A cysteine on one strand of the target sat at the heart of this site, beside a helix, with a phenylalanine from the antibody resting against both. The target was the UPF0102 protein KDF58_08160 from Alphaproteobacteria, possibly a single domain of it, and the binder was an antibody Fv. All complexes were modeled, so structures and binding outcomes alike are predictions rather than measurements.

Target: MAKQSKKKAYKLGHYAEFFATLILRLKGYSIVARRYKTKVGEIDIIARKGALTIFCEVKARDDYSKAAYSLSQKQINRINRAAEYYMAHLKSGPDHNNFENNLYRCDMILIIPWRWPVHIKNAW

Starting binder: VH: EVQLVESGGGLVQPKGSLKLSCATSGFTFSEYDMHWVRQAPGKDLEWVARINTESIGYATYYAASVKDRITISRDDSQSMLYLEMNSLRSEDTAMYYCVRPLLPGFSSGLAFWGQGTTLTVSS VL: EIQMTQTTSSLSASLGDRVTISCRASQDIYNFLNWYQQQPDGAVKLLIYYAKNLRSGVPSRFSGSGSGTDYSLTITNLEQEDIATYFCQQTYNYPLTFGGGTKLEIK

Here is the predicted structure of the unmutated complex.
Amino acid sequence: MAKQSKKKAYKLGHYAEFFATLILRLKGYSIVARRYKTKVGEIDIIARKGALTIFCEVKARDDYSKAAYSLSQKQINRINRAAEYYMAHLKSGPDHNNFENNLYRCDMILIIPWRWPVHIKNAW
Amino acid sequence: EVQLVESGGGLVQPKGSLKLSCATSGFTFSEYDMHWVRQAPGKDLEWVARINTESIGYATYYAASVKDRITISRDDSQSMLYLEMNSLRSEDTAMYYCVRPLLPGFSSGLAFWGQGTTLTVSS
Amino acid sequence: EIQMTQTTSSLSASLGDRVTISCRASQDIYNFLNWYQQQPDGAVKLLIYYAKNLRSGVPSRFSGSGSGTDYSLTITNLEQEDIATYFCQQTYNYPLTFGGGTKLEIK
Repeated sequence: MAKQSKKKAYKLGHYAEFFATLILRLKGYSIVARRYKTKVGEIDIIARKGALTIFCEVKARDDYSKAAYSLSQKQINRINRAAEYYMAHLKSGPDHNNFENNLYRCDMILIIPWRWPVHIKNAW
Repeated sequence: EVQLVESGGGLVQPKGSLKLSCATSGFTFSEYDMHWVRQAPGKDLEWVARINTESIGYATYYAASVKDRITISRDDSQSMLYLEMNSLRSEDTAMYYCVRPLLPGFSSGLAFWGQGTTLTVSS
Repeated sequence: EIQMTQTTSSLSASLGDRVTISCRASQDIYNFLNWYQQQPDGAVKLLIYYAKNLRSGVPSRFSGSGSGTDYSLTITNLEQEDIATYFCQQTYNYPLTFGGGTKLEIK
């Protein structure tokens, strides 16, 4: 019973992430990374559109009012740590002040059955 | 030009109440988490509270030393940050700073600080 | 909660000197460490974030180093405007915590 529950949850999460990347591409984003894992945290999707880089969390929920408040502070900390890790590893030249000159945003994509996905900008 | 201007400090008796304000300008206030940081005379900087944006319901976080006595709040339409303090103690005597992070959604760099407003709790 | 320690509370140096200010965390903070400068009038500004990243507009004579639990701020070619108190701060976990500060004075 627990094994089938984990398999069903894994499959749903996999489909949600796929649809999230599809919607981002339709909006003109290029996908920089998926399931970006670091020693301090992880990010579901990193995407870019022009000078803007977004760090996206993907949620599959049964309604979006509940899903919009699902991130705990612990989850937010993990995502933000991974985002800062990502930004630090982009600095490979003598001028590493790009962090402040680039645009970054934290977004959420909600995948809700029977509804269009919801892209929430500045989600945290 | 980012500006943060604190006001509302003053002399208050123990167990009294006070509400600090921070008027902000030069940035889109509603996009940023906001913080209060304090410094008692001759002491360390102490983080006091954070309030998130509307997108996550204005979630609040407090240092243990002030929990249940202090309320952080914001008015996005007027670009104002507030700190309401109750049951004041002598250890709450400090300079209070309104602080904005470097980036929206991140708390790692407390980049913009106001000039501070002084709260003194009399003995 | 993570404790930040700056063992040197005050430091004297001459103009043009190189000084190093140390900061130690009570646990690994994975470079989630900032440095702040507080002027004598109380004004505070961010110098360095994520241990080593120089904030835009901060002179290049400031630099950060370290990892794990041990971090340092280095100031080269010390100038009069560098008379200030310097604080480290961790941002790995809440509550955010600051070191005790190191007051830098010019002889």

Numbering runs sequentially along each chain, not by an antibody scheme. Binder residues carry a VH or VL label, and unlabeled residues belong to the target. At the outset, CDR-H3 lay against that cysteine, Cys106, and the helix around Glu84. CDR-L1 and CDR-L3 met Val40 and Arg81, CDR-L2 reached Ala88 and Glu100, and CDR-H2 touched Trp124. Each candidate was built on the best design so far, the template, and compared with it.

## Candidate 1

With VH G57N/VL N53W adopted, the target was predicted to be held more tightly. In CDR-L2, VL Asn53 had only grazed His96, whereas the broad tryptophan ring lay against Ala88 and Asn97. In CDR-H2, VH Asn57 brushed Lys66, where glycine had made no lasting contact. The added packing plausibly helped, though neither substitution was tested alone. Both entered the template.

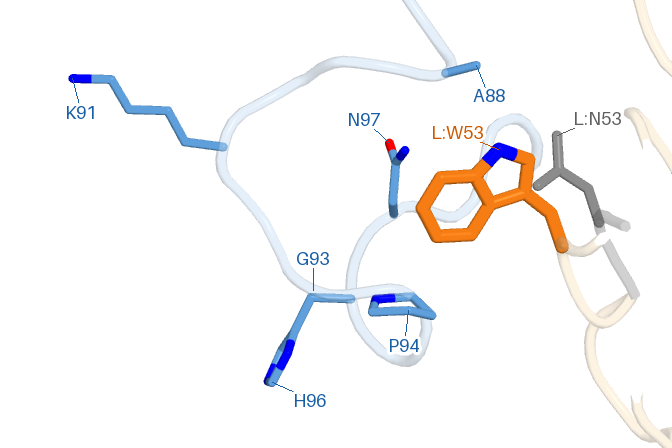
VL N53W near Ala88, His96 and Asn97, with the old side chain gray, the new one orange and target residues blue. In every panel, a dashed line is a polar contact in that particular model; the text goes by what most predictions agree on, which may be fewer bonds.

## Candidate 2

For this binder, VH I56V/VL F32Y was predicted to hinder binding. VH Ile56 had packed against Ile76 and Trp124, but the shorter valine only skimmed Ala123 and Trp124. In CDR-L1, VL Tyr32 kept the phenylalanine's contacts with Val40, Arg81 and Glu84 and added a hydrogen bond to the Arg81 backbone, while VL Tyr30 lost Lys39. Lost packing may have outweighed the new bond. The template stayed.

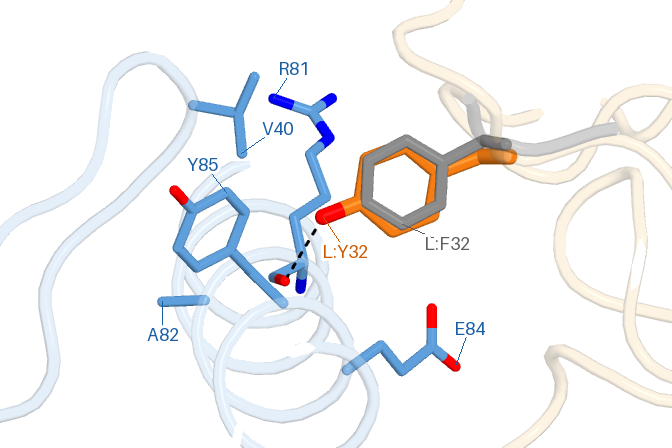
VL F32Y beside Val40, Arg81 and Glu84.

## Candidate 3

In silico, VH F106Y/VL F32Y sharply lowered affinity, and no reliable complex emerged. VH Phe106 had occupied a largely nonpolar pocket formed by Phe55, Asn80, Ala83, Glu84, Met87 and Cys106. Because VL F32Y had still allowed docking in candidate 2, suspicion fell on VH Tyr106, whose hydroxyl may have found neither room nor a partner. Both were dropped.

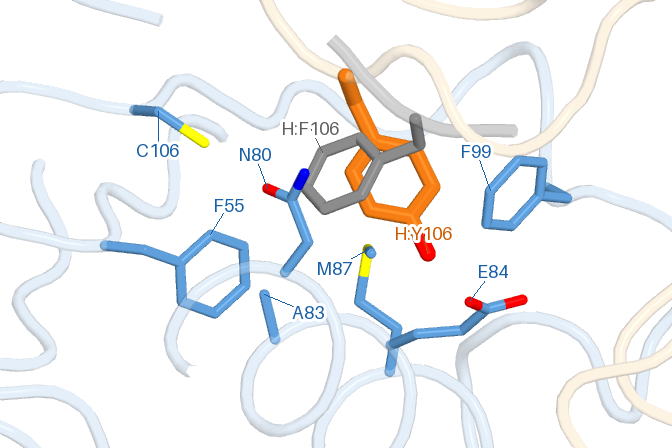
VH F106Y among Phe55, Ala83, Met87 and Cys106.

## Candidate 4

The predicted outcome for VH N57L/VL F32G was a large loss of affinity, with the binder's placement left uncertain. VH Asn57 had hardly touched Lys66, but VL Phe32 had covered Val40, Arg81 and Glu84. Stripping away that ring seemed the likelier cause, although the pairing prevented proof. Neither was kept.

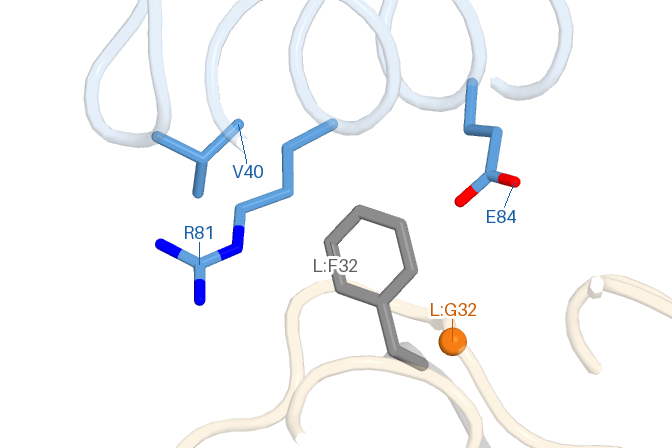
VL F32G facing Val40, Arg81 and Glu84.

## Candidate 5

As far as predicted binding went, VL Y30K was strongly detrimental, and the model settled on no convincing arrangement. This CDR-L1 tyrosine had leaned on Lys39 and Val40. Lysine would put a positive charge beside Lys39, so repulsion was a reasonable inference. The template kept its tyrosine.

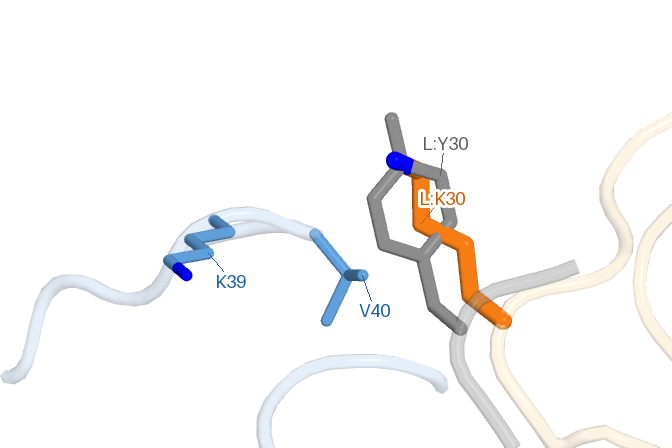
VL Y30K next to Lys39 and Val40.

## Candidate 6

Were VH N52S/VL F32W adopted, the target was expected to be held far more weakly. No dependable docking was found. VH Asn52, in CDR-H2, had made only glancing contact with Gln73. Tryptophan may have been too bulky for the space VL Phe32 filled against Val40, Arg81 and Glu84, though the serine could have contributed. Both were discarded.

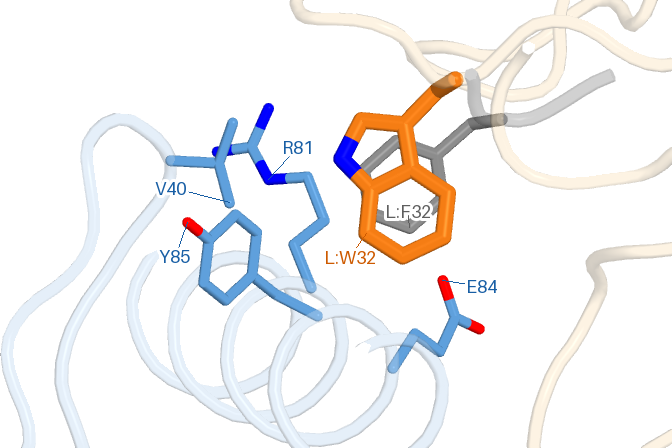
VL F32W with Val40, Arg81, Glu84 and Tyr85.

## Candidate 7

For this binder, VL Y92F was roughly binding-neutral in the model. Like tyrosine, the CDR-L3 phenylalanine packed against Val40 and Arg81 and hydrogen-bonded to Arg81 through its own backbone, so the hydroxyl appeared dispensable. Elsewhere, VH Arg50 lost its hydrogen bond to Gln73, and VH Leu102 its contact with Phe99. The template was unchanged.

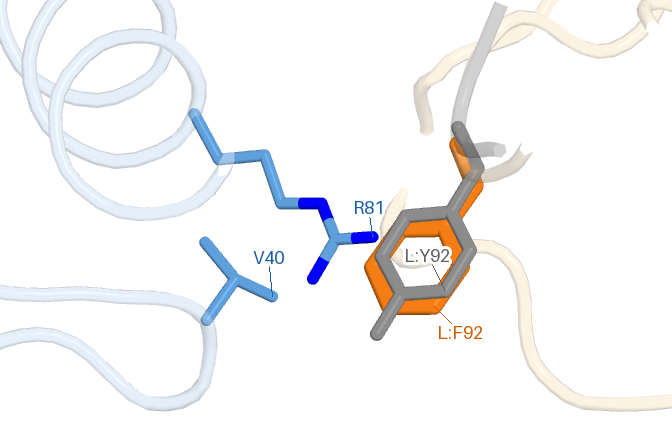
VL Y92F against Val40 and Arg81.

## Candidate 8

In silico, VH F106L/VL Y50F lowered affinity. VH Leu106 retained Asn80 and Glu84 but no longer reached Phe55, Ala83, Met87 or Cys106. In CDR-L2, VL Phe50 packed against Ala88 and His89 just as tyrosine had. VH Ser107 and VH Ser108 gained backbone hydrogen bonds to Glu84, while VH Arg50 lost its bond to Gln73. An underfilled pocket was the most plausible explanation, and the pair was set aside.

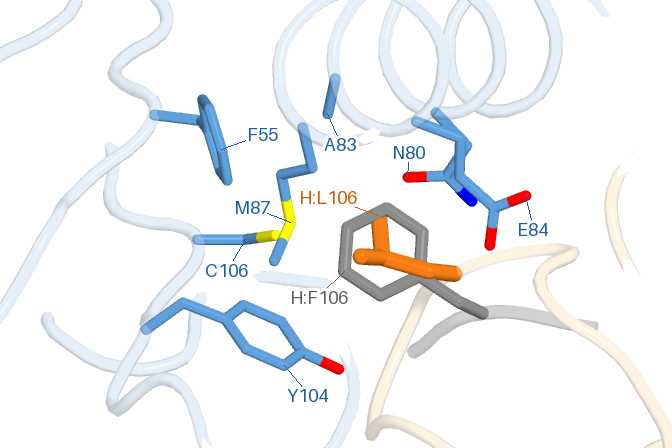
VH F106L amid Phe55, Asn80, Glu84, Met87 and Cys106.

## Candidate 9

The computed outcome for VH L102V/VH F106S was a steep loss of affinity, with no trustworthy binding geometry. Both substitutions shrank CDR-H3 side chains. Valine offered less reach toward Phe99 and Glu100, which leucine had touched, and small, polar serine would leave the Cys106 pocket mostly empty. Their effects could not be separated, and neither was retained.

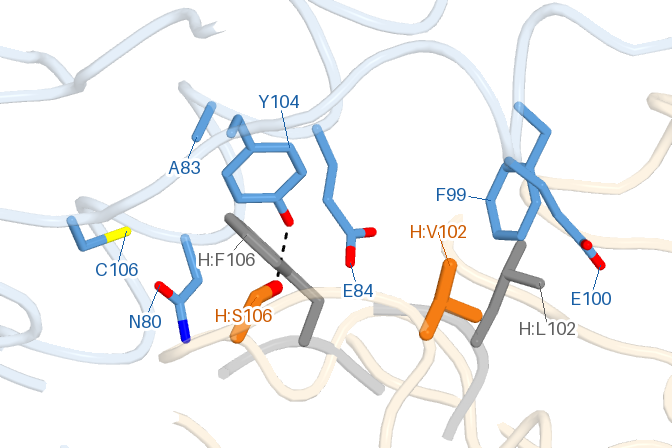
VH L102V/VH F106S near Glu84, Phe99, Glu100 and Cys106.

## Candidate 10

As far as modeled binding went, VL Y30Q was about neutral. Glutamine packed against Lys39 and Val40 as tyrosine had, suggesting that lysine's charge, more than the missing ring, had troubled candidate 5. Farther away, VH Arg50 and VH Tyr61 lost hydrogen bonds to Gln73. VH Ile56 shifted from Trp124 to Ala123, VH Asn52 picked up Trp124, and VH Ser55 bonded to the Lys121 backbone. The template stood.

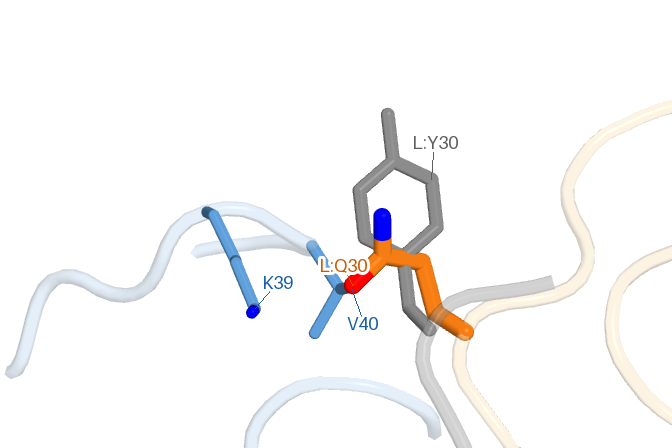
VL Y30Q beside Lys39 and Val40.

## Candidate 11

With VL R55T adopted, the target was predicted to be held more weakly. The CDR-L2 arginine had formed a salt bridge with Glu100, which short, uncharged threonine scarcely reached. This lone substitution pointed to the value of a long, positive side chain here, and arginine remained.

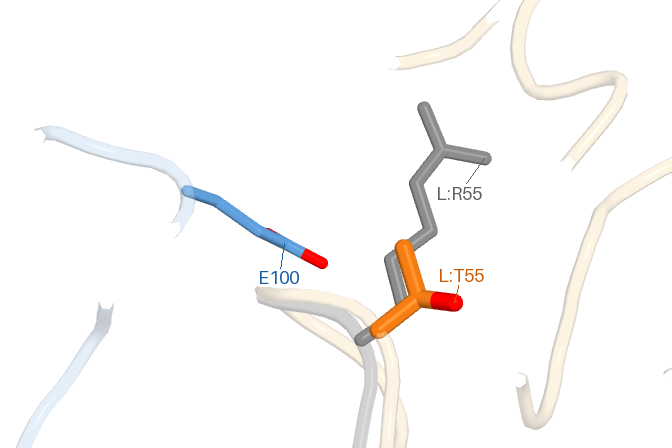
VL R55T opposite Glu100.

## Candidate 12

For this binder, VH F106N/VL N93Q was predicted to hinder binding severely, and the complex could not be modeled with confidence. Asparagine offered a small polar amide to the pocket VH Phe106 had filled. In CDR-L3, the longer glutamine may also have disturbed the hydrogen bond from VL Asn93 to Arg81. Neither went forward.

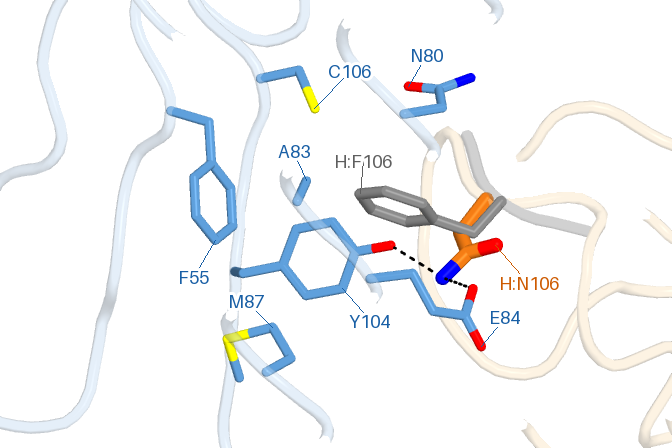
VH F106N near Phe55, Ala83, Met87 and Cys106.

## Candidate 13

In silico, VH L103N/VH G105D greatly lowered affinity and left the binding mode unresolved. VH Leu103 had nestled against Met87, Phe99 and Tyr104, a greasy surface ill suited to asparagine. VH Gly105 had hydrogen-bonded to Asn80 through its backbone, and aspartate might have crowded that approach. Either could have been responsible, and both were rejected.

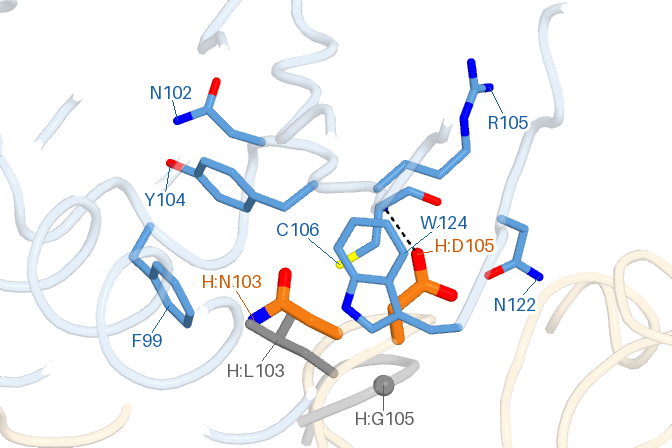
VH L103N/VH G105D near Phe99, Tyr104 and Cys106.

## Candidate 14

The predicted outcome for VL Y49N was a large gain of affinity. This framework tyrosine had packed against Phe99 and hydrogen-bonded to its backbone. Asparagine kept the packing but bonded to Asn97 instead. Its neighbors gained contacts too: VL Tyr50 reached Phe99, VL Trp53 bonded to the Ala88 backbone, and the VL Leu54 backbone bonded to Asn97. The smaller side chain probably let CDR-L2 settle closer to the target. This became the template.

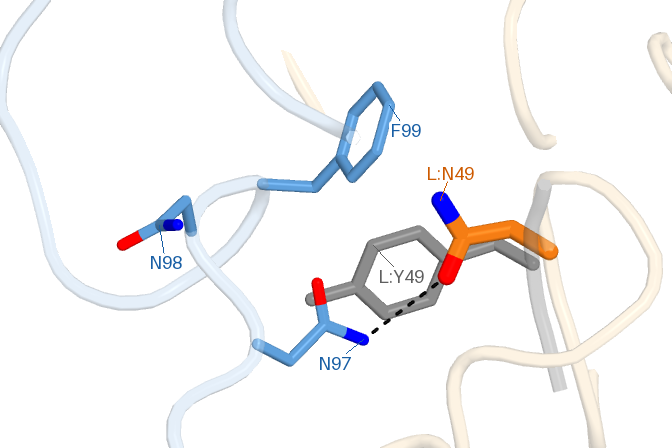
VL Y49N with Asn97, Asn98 and Phe99.

## Candidate 15

As far as predicted binding went, VH S55P/VL W53Y was beneficial. In CDR-H2, proline traded serine's hydrogen bond with the Asn122 backbone for packing against Ala123, and may have stiffened the loop. VL Tyr53 kept tryptophan's packing and hydrogen bond at Ala88 but leaned on Phe99 instead of Asn97. VL Asn49 lost its bond to Asn97, and VL Tyr50 lost His89, so the contacts did not fully explain the gain. Both substitutions joined the template, with credit unresolved.

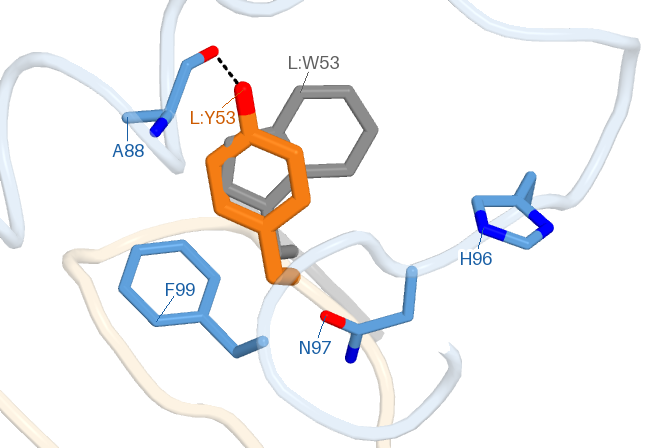
VL W53Y among Ala88, Asn97 and Phe99.

## Candidate 16

Were VH P55L/VH S108L adopted, the target was expected to be held more weakly. VH Leu55 packed against Asn122 instead of Ala123. In CDR-H3, VH Ser108 had just grazed Glu84, while leucine packed against Glu84 and Phe99. The backbones of VH Leu108 and VH Ser107 both bonded to Glu84, and VL Tyr50 regained His89. These richer contacts did not account for the decline, and the template was retained.

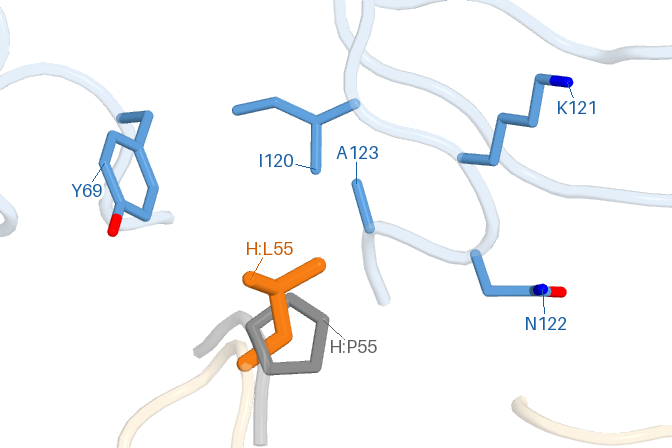
VH P55L near Asn122 and Ala123.

## What the target wants

Candidate 15 was the best design overall. It carried VH S55P/VH G57N/VL Y49N/VL N53Y, had a confidently modeled interface and was predicted to bind far better than the starting binder.

Final binder: VH: EVQLVESGGGLVQPKGSLKLSCATSGFTFSEYDMHWVRQAPGKDLEWVARINTEPINYATYYAASVKDRITISRDDSQSMLYLEMNSLRSEDTAMYYCVRPLLPGFSSGLAFWGQGTTLTVSS VL: EIQMTQTTSSLSASLGDRVTISCRASQDIYNFLNWYQQQPDGAVKLLINYAKYLRSGVPSRFSGSGSGTDYSLTITNLEQEDIATYFCQQTYNYPLTFGGGTKLEIK

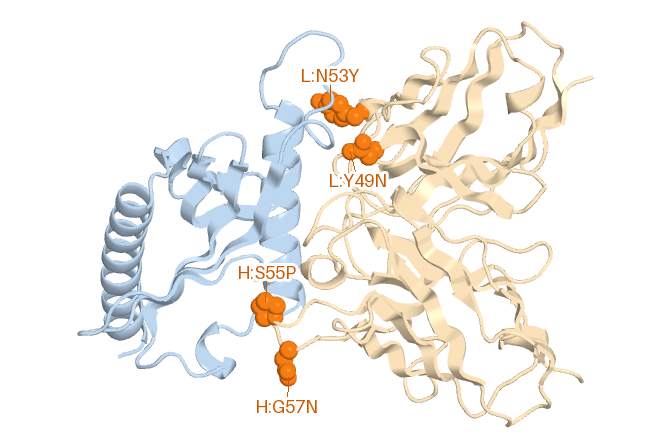
The whole final complex, with the target pale blue, the binder pale orange and side chains that differ from the start as orange spheres.

The predictions favored a nonpolar CDR-H3 core: VH Phe106 in the Cys106 pocket, flanked by VH Leu102, VH Leu103 and VH Gly105. Every replacement of VH Phe106 fared worse, as did every replacement of VL Phe32, though always alongside another substitution. Around Val40 and Arg81, VL position 92 accepted tyrosine or phenylalanine, and VL position 30 tyrosine or glutamine.

The clearest predicted gain came from a small, polar asparagine at VL position 49, beside Phe99. The models also favored VL Arg55 opposite Glu100 and, on evidence from paired substitutions, an aromatic ring at VL position 53 against Ala88, with VH Pro55 and VH Ile56 against Ala123 and Trp124. They argued against placing a positive charge beside Lys39, giving up the Glu100 salt bridge, or putting smaller or more polar side chains into the CDR-H3 core.